Antibody Fv variants against Streptomyces ADP-ribose pyrophosphatase

The target was ADP-ribose pyrophosphatase from Streptomyces: MIAGAVIVHAGRVLLIRRSAPAASLLWTFPSGKVEPGETAGEAAAREALEEAGVVVEPVSLLGERVHPATGWPVVYAACRLLSGTAHAASPREVEEVRWVRLGEIPGLVPGGLFAPVQAYLEEQLAE

The starting Fv, numbered sequentially along each chain, was: VH: QITLKESGPTLVKPTQTLTLTCTFSGLYLDQWLSVDSWIRQPPGKALEWLALILWDDEKRNNPSLKSRLTVTKDTSKNQVVLTMTNMDPVDTATYYCARFNGFAGLQYWGQGTLVTVSS VL: DIQMTQSPSSLSTSVGDRVTITCRASQGISNMLAWYQQKPGKAPKLLIYEASKLQSGVASRFSGSGSGTDFTFTISSLQPEDVATYFCQQQYGGLQTFGQGTKLEIK

In silico complex, binder last:
């Protein structure tokens, strides 16, 4: 199982750009494998700290999708920012971190977001 | 600048073991959520998925062929290797390697290599 | 094993025509279906993923729809360069089963 952290703050959502592939701009949420004994929310919070240097509190689960090549569940958790300044906290894995407005996402994620996450962000980032 | 290239023998005899190598350029084998696949296509026929290997070294084989297939990777050479035992004339096909990135599909393909199995 | 059945197996039509190809899965696969184009002597090219999402750099005349077991691939106005064999692929459960293909020709 993989957990992703959907972190909203000040009208923006946090995305990370993976260091590899070098020729591809793969923008994702902070995310990683759920470890034994860990909930999806706990994993999302841990990955947010490890990859983006932010301390977050998981608030709710937004939904689950299945990874098409592996069959693994990928779960998204809505997270509240508690502390920290977002940065590339794992430079080997993360090349860039960015707070983005909803309108910027299509340029960074041309395939679009998972629909429940898109709906959540439309609600949270609206005026 | 992203390329995948299959290499190996183009002619094998029945019962022999086939070993094919896929060499990657512009991509890494340990990229997050990446999956590298082997697919074959007999002349004029459908594509058949054979095996895959994940960025974390988990492997899966097509159930109909699984005892015949071994897939491995060598990150130092940026290569994925397919081994297929007990080759038969019905295994004559073009063999492809392909890369699955993220949530899309098999976005990058090698040019393919034709392997003929005959006595 | 999930079986993928494509229809028709071949199709001959005119430039500018609307082309429809269908793919049926033997069990529910949600939206986990991709479509590929393959020209003779070439590797397949990814056109559509997640049943309806267009891959970057693919012409907007290509589209896909469906979920569950029944899926449709459409070319809104056939162009000469679209002559190819088209394959669907299920991506459910970590297996990668292809349909048998649809050979598309121009009259």
């Amino acid at each position: 199982m993989i957990a992703g952290a959907v972190i909203v703050h000040a009208g923006r959502v946090l995305l990370i750009r993976r260091s590899a592939p070098a020729a591809s701009l793969l923008w994702t949420f902070p995310s990683g494998k759920v470890e034994p004994g860990e909930t999806a929310g706990e994993a999302a919070a841990r990955e947010a700290l490890e990859e983006a240097g932010v301390v977050v509190e998981p608030v709710s689960l937004l939904g689950e999708r299945v990874h098409p090549a592996t069959g693994w569940p990928v779960v998204y958790a809505a997270c509240r920012l508690l502390s920290g300044t977002a940065h590339a906290a794992s430079p080997r894995e993360v090349e860039e971190v960015r707070w983005v407005r909803l309108g910027e996402i299509p340029g960074l994620v041309p395939g679009g977001l998972f629909a429940p996450v898109q709906a959540y962000l439309e609600e949270q980032l609206a005026e | 600048q992203i390329t995948l290239k299959e290499s190996g023998p183009t002619l094998v005899k029945p019962t022999q073991t086939l070993t094919l190598t896929c060499t990657f350029s512009g991509l890494y084998l340990d990229q997050w959520l990446s999956v590298d696949s082997w697919i074959r296509q007999p002349p004029g026929k459908a594509l058949e998925w054979l095996a895959l290997i994940l960025w974390d070294d988990e492997k899966r084989n097509n159930p109909s062929l699984k005892s015949r297939l071994t897939v491995t990777k060598d990150t130092s050479k940026n290569q994925v290797v397919l081994t297929m035992t007990n080759m038969d004339p019905v295994d004559t096909a073009t063999y492809y390697c392909a890369r699955f990135n993220g949530f899309a599909g098999l976005q990058y393909w090698g040019q393919g290599t034709l392997v003929t199995v005959s006595s | 094993d999930i079986q993928m059945t494509q229809s028709p197996s071949s199709l001959s039509t005119s430039v500018g025509d609307r082309v429809t190809i269908t793919c049926r899965a033997s069990q529910g696969i949600s939206n986990m279906l991709a479509w590929y184009q393959q020209k003779p002597g070439k590797a397949p090219k990814l056109l559509i993923y997640e049943a309806s999402k267009l891959q970057s750099g693919v012409a907007s005349r290509f589209s896909g729809s469906g979920s569950g077991t029944d899926f449709t691939f459409t070319i809104s106005s056939l162009q000469p360069e679209d002559v190819a064999t088209y394959f669907c692929q299920q991506q459910y459960g970590g297996l990668q089963t292809f349909g048998q293909g649809t050979k598309l020709e121009i009259k």

All structures and binding effects described here were predicted by computer, and none was measured in a laboratory.

Trial 1. With heavy-chain D56N in CDR-H2, predicted affinity decreased relative to the starting design, which served as the reference (the best design so far). Heavy-chain Asp56 had formed a salt bridge with target Lys33. Asparagine has nearly the same shape but no charge, so the loss of that pairing was the likely cause. The variant could not be placed on the target with confidence, which left its new contacts unknown, and the substitution was dropped.

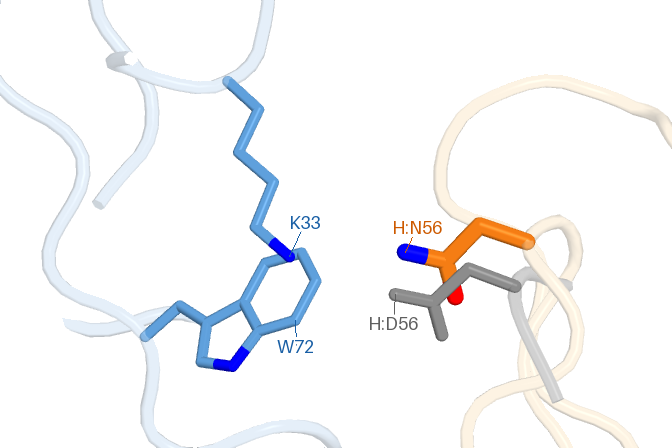
Heavy-chain D56N near target Lys33 and Trp72, with the old side chain in gray, the new one in orange and target residues in blue. These views use one predicted model apiece and draw its polar contacts as dashes; the text follows the consensus of the predictions, so the two can differ.

Trial 2. Heavy-chain R60Q and F103Y together caused a large decrease in predicted affinity, and neither was kept. In the reference, Arg60 of CDR-H2 lay against target Thr70 and hydrogen-bonded to its backbone, while Phe103 of CDR-H3 rested on target Arg65, His67, Pro68 and Val74. Glutamine is shorter than arginine and may not have reached that backbone, and tyrosine adds a hydroxyl that needs room and a partner. No reliable model of the complex emerged, and this trial alone could not separate the two effects.

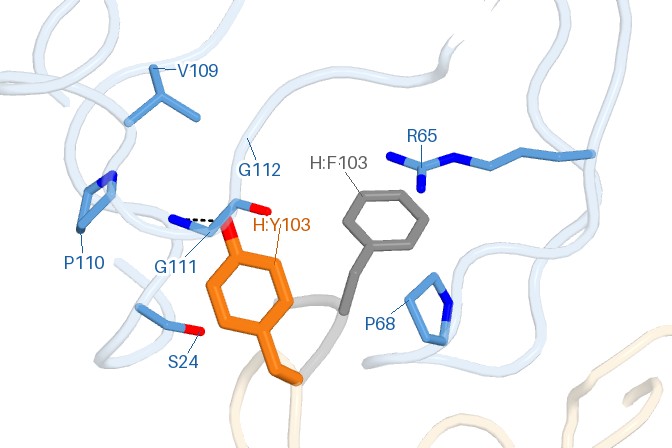
Heavy-chain F103Y, shown with target residues including Arg65, Pro68 and Gly111.

Trial 3. Light-chain E50T was combined with light-chain Q96Y, and predicted affinity decreased sharply. Glu50 of CDR-L2 had made a salt bridge with target Arg65, which a short, neutral threonine cannot do. Gln96 of CDR-L3 had only grazed target Ala69, and an aromatic ring there may have crowded its surroundings. Either could have contributed, but the variant's placement was too uncertain to tell. The reference was unchanged.

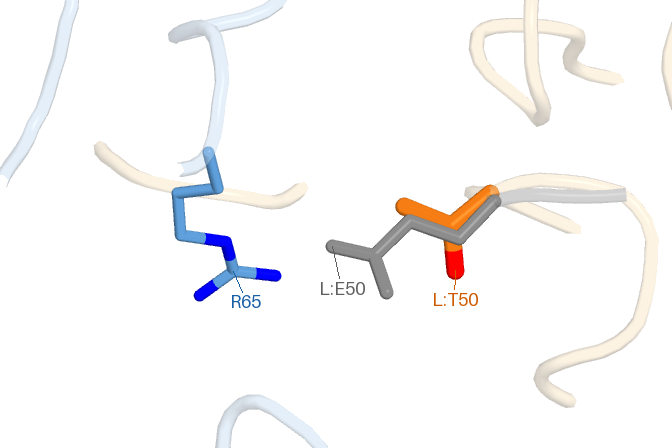
Light-chain E50T beside target Arg65, with the variant overlaid on the reference pose.

Trial 4. The light-chain substitutions M32I and G94S greatly decreased predicted affinity and were set aside. Met32 of CDR-L1 had lain against target Val66 and Pro68, and Gly94 of CDR-L3 had sat at the edge of target Ala69, Thr70 and Gly71. Isoleucine is hydrophobic like methionine, but it branches near the backbone and adapts less easily to a surface. Serine adds a side chain where glycine may have allowed a tight turn. Without a dependable bound structure, both explanations remained conjecture.

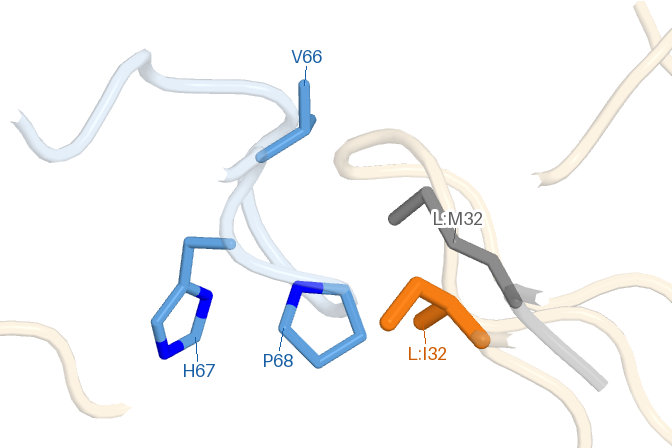
Light-chain M32I with target Val66, His67 and Pro68, the variant superimposed on the reference pose.

Trial 5. Heavy-chain F103Y on its own produced a large decrease in predicted affinity. The only difference from the reference was a hydroxyl on the ring that had contacted target Arg65, His67, Pro68 and Val74, yet the Fv no longer had a well-defined position on the target. The site plausibly had no room for a longer ring or no partner for a polar group at its tip. This substitution could therefore have accounted for trial 2, although that did not show heavy-chain R60Q to be harmless. The starting design remained the reference.

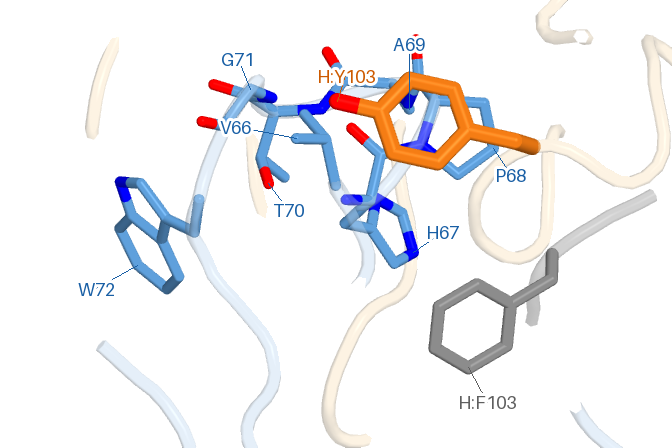
Heavy-chain F103Y and the target stretch from Val66 to Trp72, with the variant overlaid on the reference pose.

Trial 6. Heavy-chain W32F in CDR-H1 increased predicted affinity, and this variant became the reference. The tryptophan had contacted target Ile2, Arg18, Thr28 and Ser31, and the phenylalanine kept these partners except for Thr28, which it exchanged for target Gly32. Nearby, heavy-chain Tyr28 gained contact with target Ser19, as did heavy-chain Leu33 with target Ile2. The smaller ring apparently preserved aromatic packing against the target's strands while letting the rest of the loop settle closer.

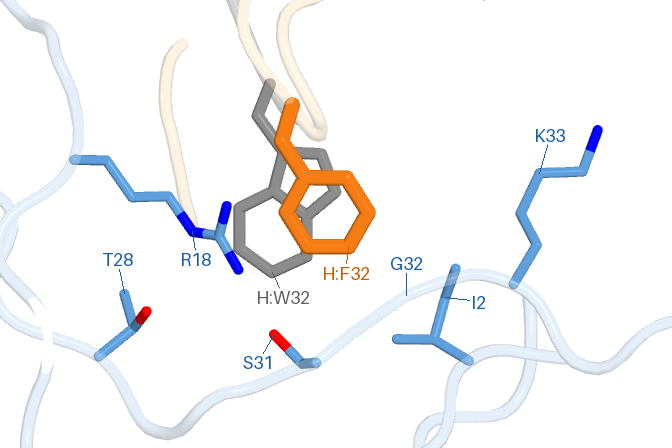
Heavy-chain W32F among target Ile2, Arg18, Thr28, Ser31, Gly32 and Lys33.

Trial 7. When heavy-chain W55Y and N101E were added, predicted affinity increased, and both were carried forward with W32F. In this reference, Trp55 of CDR-H2 touched target Lys33 and Trp72, whereas the tyrosine kept only Trp72. Heavy-chain Leu33 and Asp56 also came to rest against target Trp72, suggesting that the smaller ring let its neighbours close around it. In CDR-H3, Asn101 had made no consistent contact, and Glu101 merely brushed target Leu26. Because the substitutions came together, neither could be credited alone.

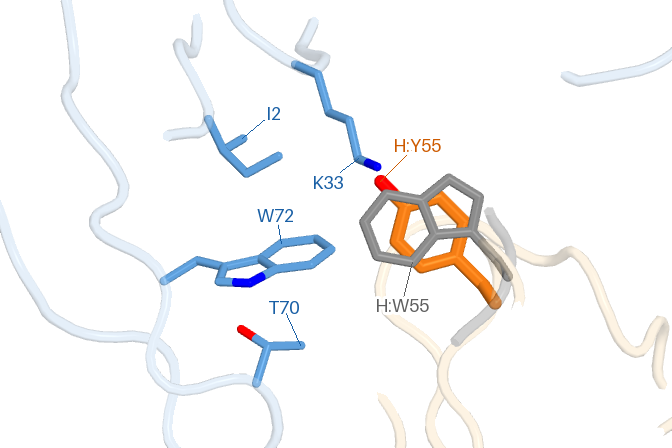
Heavy-chain W55Y with target Ile2, Lys33, Thr70 and Trp72.

Trial 8. Heavy-chain G102S and F103L, adjacent in CDR-H3, led to a steep decrease in predicted affinity and were discarded. Gly102 had hydrogen-bonded through its backbone to target His67, while Phe103 covered target Arg65, His67, Pro68 and Val74. Serine may have disturbed a backbone shape that glycine adopts easily, and leucine lacks the flat face of the ring. The modelled complex was too uncertain to confirm either idea.

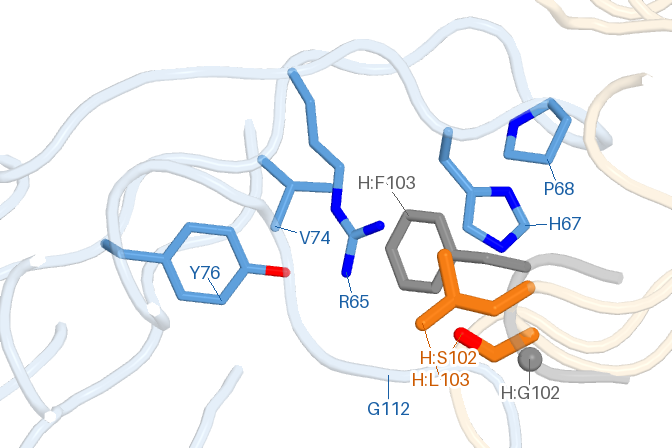
Heavy-chain G102S and F103L overlaid on the reference pose, with target residues including Arg65, His67, Pro68 and Val74.

Trial 9. Heavy-chain F103D gave an increase in predicted affinity and joined the reference. The aspartate stayed against target Pro68, gave up the ring's contacts with target His67 and Val74, and formed a salt bridge with target Arg65. Elsewhere, heavy-chain Ile2 gained contact with target Ala22, and heavy-chain Leu33 with target Thr70. Heavy-chain Arg60 lost its packing against that threonine, and heavy-chain Gly102 lost its hydrogen bond to target His67. The charge pairing seemed to outweigh these losses, and it was something that neither tyrosine nor leucine could have offered at this position.

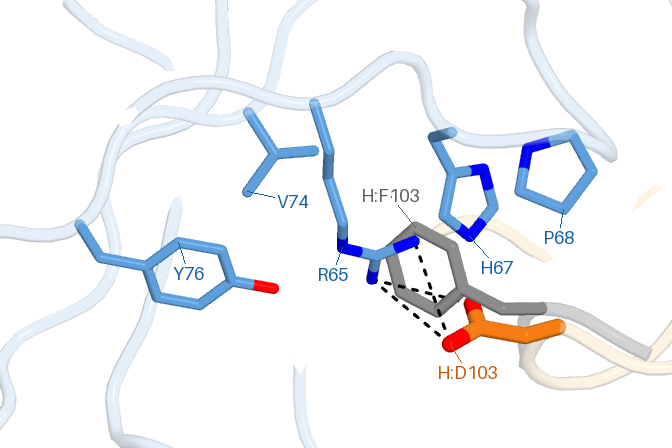
Heavy-chain F103D with target Arg65, His67, Pro68, Val74 and Tyr76.

Trial 10. Pairing heavy-chain L54F with heavy-chain D103Q decreased predicted affinity by a large margin, so the reference stood. Leu54 of CDR-H2 had fitted against target Thr70 and Trp72, where a rigid phenyl ring may have been too bulky. Glutamine at position 103 remained polar but lacked the charge for a salt bridge with target Arg65. The result was consistent with that charge mattering, although a double substitution with no trustworthy pose could not establish it.

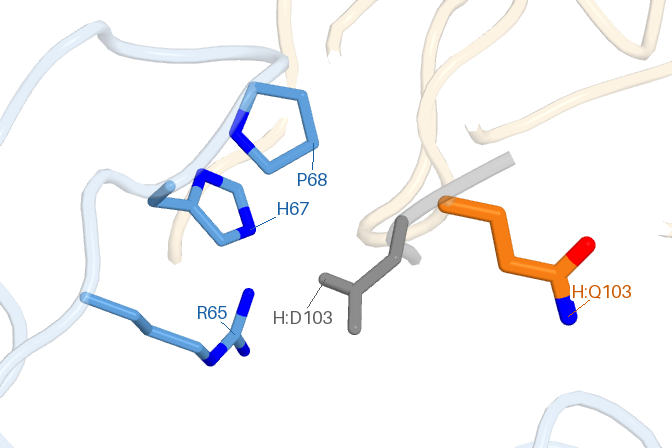
Heavy-chain D103Q near target Arg65, His67 and Pro68, with the variant superimposed on the reference pose.

Trial 11. After heavy-chain Q31V and G102F were introduced, predicted affinity decreased greatly, and the pair was dropped. Both original residues had made only glancing contacts, Gln31 of CDR-H1 with target Ser19 and Ala20, and Gly102 of CDR-H3 with target Leu26, His67 and Ala69. Those contacts did little to explain the result, and the variant could not be positioned reliably. One possibility was that glycine mattered for its small size and flexibility, so that a large ring disrupted the loop carrying heavy-chain Asp103.

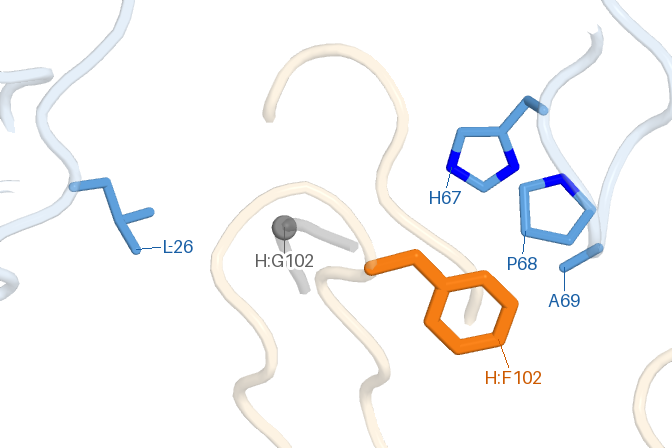
Heavy-chain G102F with target Leu26, His67, Pro68 and Ala69.

Trial 12. Heavy-chain Q31I with light-chain K53S brought a large decrease in predicted affinity, and neither was retained. The isoleucine, like the glutamine, only skimmed target Ser19 and Ala20, adding a faint contact with target Leu26. Lys53 of CDR-L2 had lain against target Gly111 and hydrogen-bonded to its backbone, whereas the much shorter serine made no lasting contact. Target Ala22 also lost its packing with heavy-chain Ile2 and its backbone hydrogen bond with heavy-chain Gly26. The interface thus appeared to loosen on both chains, though each substitution's share was unresolved.

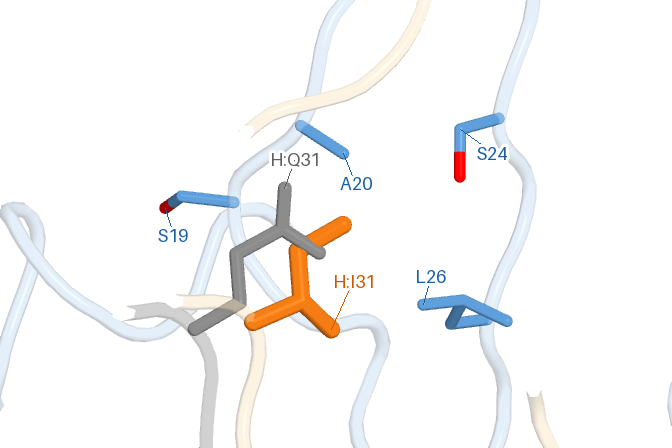
Heavy-chain Q31I beside target Ser19, Ala20, Ser24 and Leu26.

Trial 13. With heavy-chain Y55G and F100L, predicted affinity decreased sharply, leaving the reference in place. Tyr55 of CDR-H2 had leaned on target Trp72, and Phe100 of CDR-H3 on target Pro68 and Ala69. Glycine removed one ring outright, and leucine replaced the other with a smaller, branched group. Aromatic faces often sit well against tryptophan and proline, so lost packing was a reasonable inference, but no convincing bound model was available to check it.

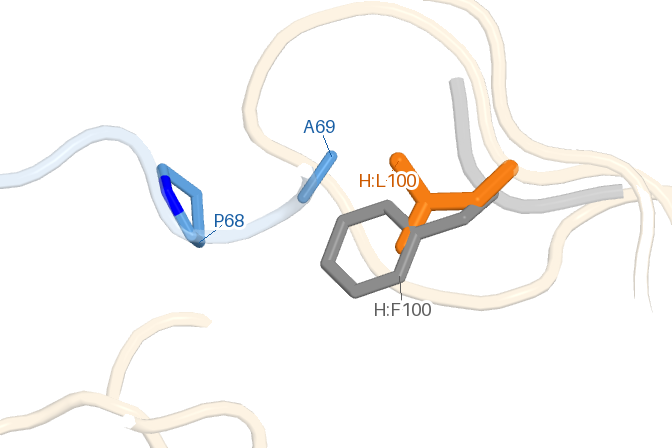
Heavy-chain F100L with target Pro68 and Ala69.

Trial 14. Heavy-chain V35L and D56N resulted in a large decrease in predicted affinity and were not kept. Leu35 in CDR-H1 contacted target Ala69, as the valine had. Asp56 had paired with target Lys33 and rested on target Trp72, but Asn56 made only marginal contact with either. Heavy-chain Ile2 and Gly26 also lost their hold on target Ala22, and heavy-chain Leu33 its packing with target Thr70. Read alongside trial 1, this pointed to the missing salt bridge, although the larger leucine may also have shifted CDR-H1.

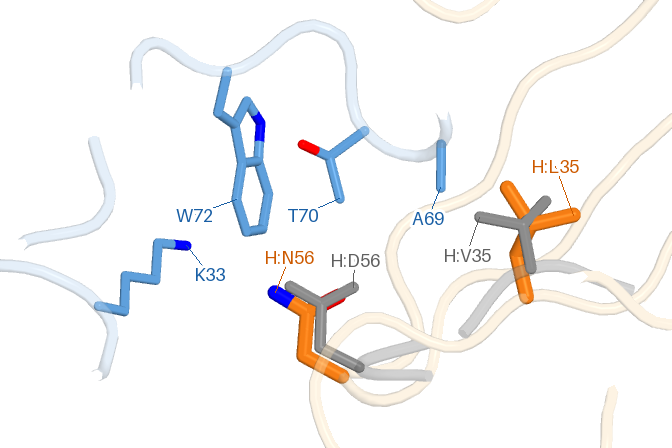
Heavy-chain V35L and D56N with target Lys33, Ala69, Thr70 and Trp72.

The best design overall was the variant from trial 9, which carried heavy-chain W32F, W55Y, N101E and F103D. It showed a large increase in predicted affinity over the starting design, and its interface was modelled with confidence.

Its sequence was: VH: QITLKESGPTLVKPTQTLTLTCTFSGLYLDQFLSVDSWIRQPPGKALEWLALILYDDEKRNNPSLKSRLTVTKDTSKNQVVLTMTNMDPVDTATYYCARFEGDAGLQYWGQGTLVTVSS VL: DIQMTQSPSSLSTSVGDRVTITCRASQGISNMLAWYQQKPGKAPKLLIYEASKLQSGVASRFSGSGSGTDFTFTISSLQPEDVATYFCQQQYGGLQTFGQGTKLEIK

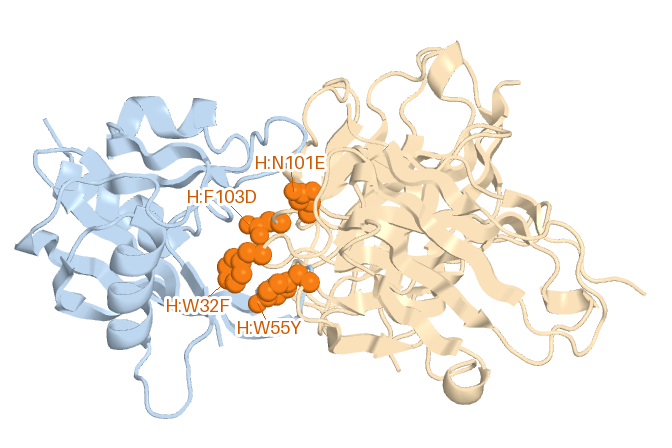
The whole final complex, with the target in pale blue, the Fv in pale orange and the side chains that differ from the start as orange spheres.

Against this target, the predictions favored acidic side chains facing its basic ones, with heavy-chain Asp56 opposite target Lys33 and heavy-chain Asp103 opposite target Arg65. The starting salt bridge from light-chain Glu50 to that arginine was not among the best design's contacts. Backbone atoms of the target offered further anchors: Thr70 for heavy-chain Arg60, Gly111 for light-chain Lys53, and Ala22 for the backbone of heavy-chain Gly26.

They also favored hydrophobic cover over the target stretch from Val66 to Trp72, supplied by heavy-chain Leu33, Val35, Leu54, Tyr55 and Phe100 and light-chain Met32. Phenylalanine was preferred to tryptophan at heavy-chain position 32, against target Ile2, Arg18, Ser31 and Gly32. Tyrosine suited heavy-chain position 55, although its gain was seen only together with N101E.

The clearest things to avoid, by these predictions, were asparagine at heavy-chain position 56 and tyrosine at heavy-chain position 103, each tested alone. Evidence from paired substitutions was less specific, but it argued against adding a side chain at heavy-chain Gly102, removing the rings at heavy-chain positions 55 and 100, or replacing light-chain Glu50 or Lys53 with a short, neutral residue.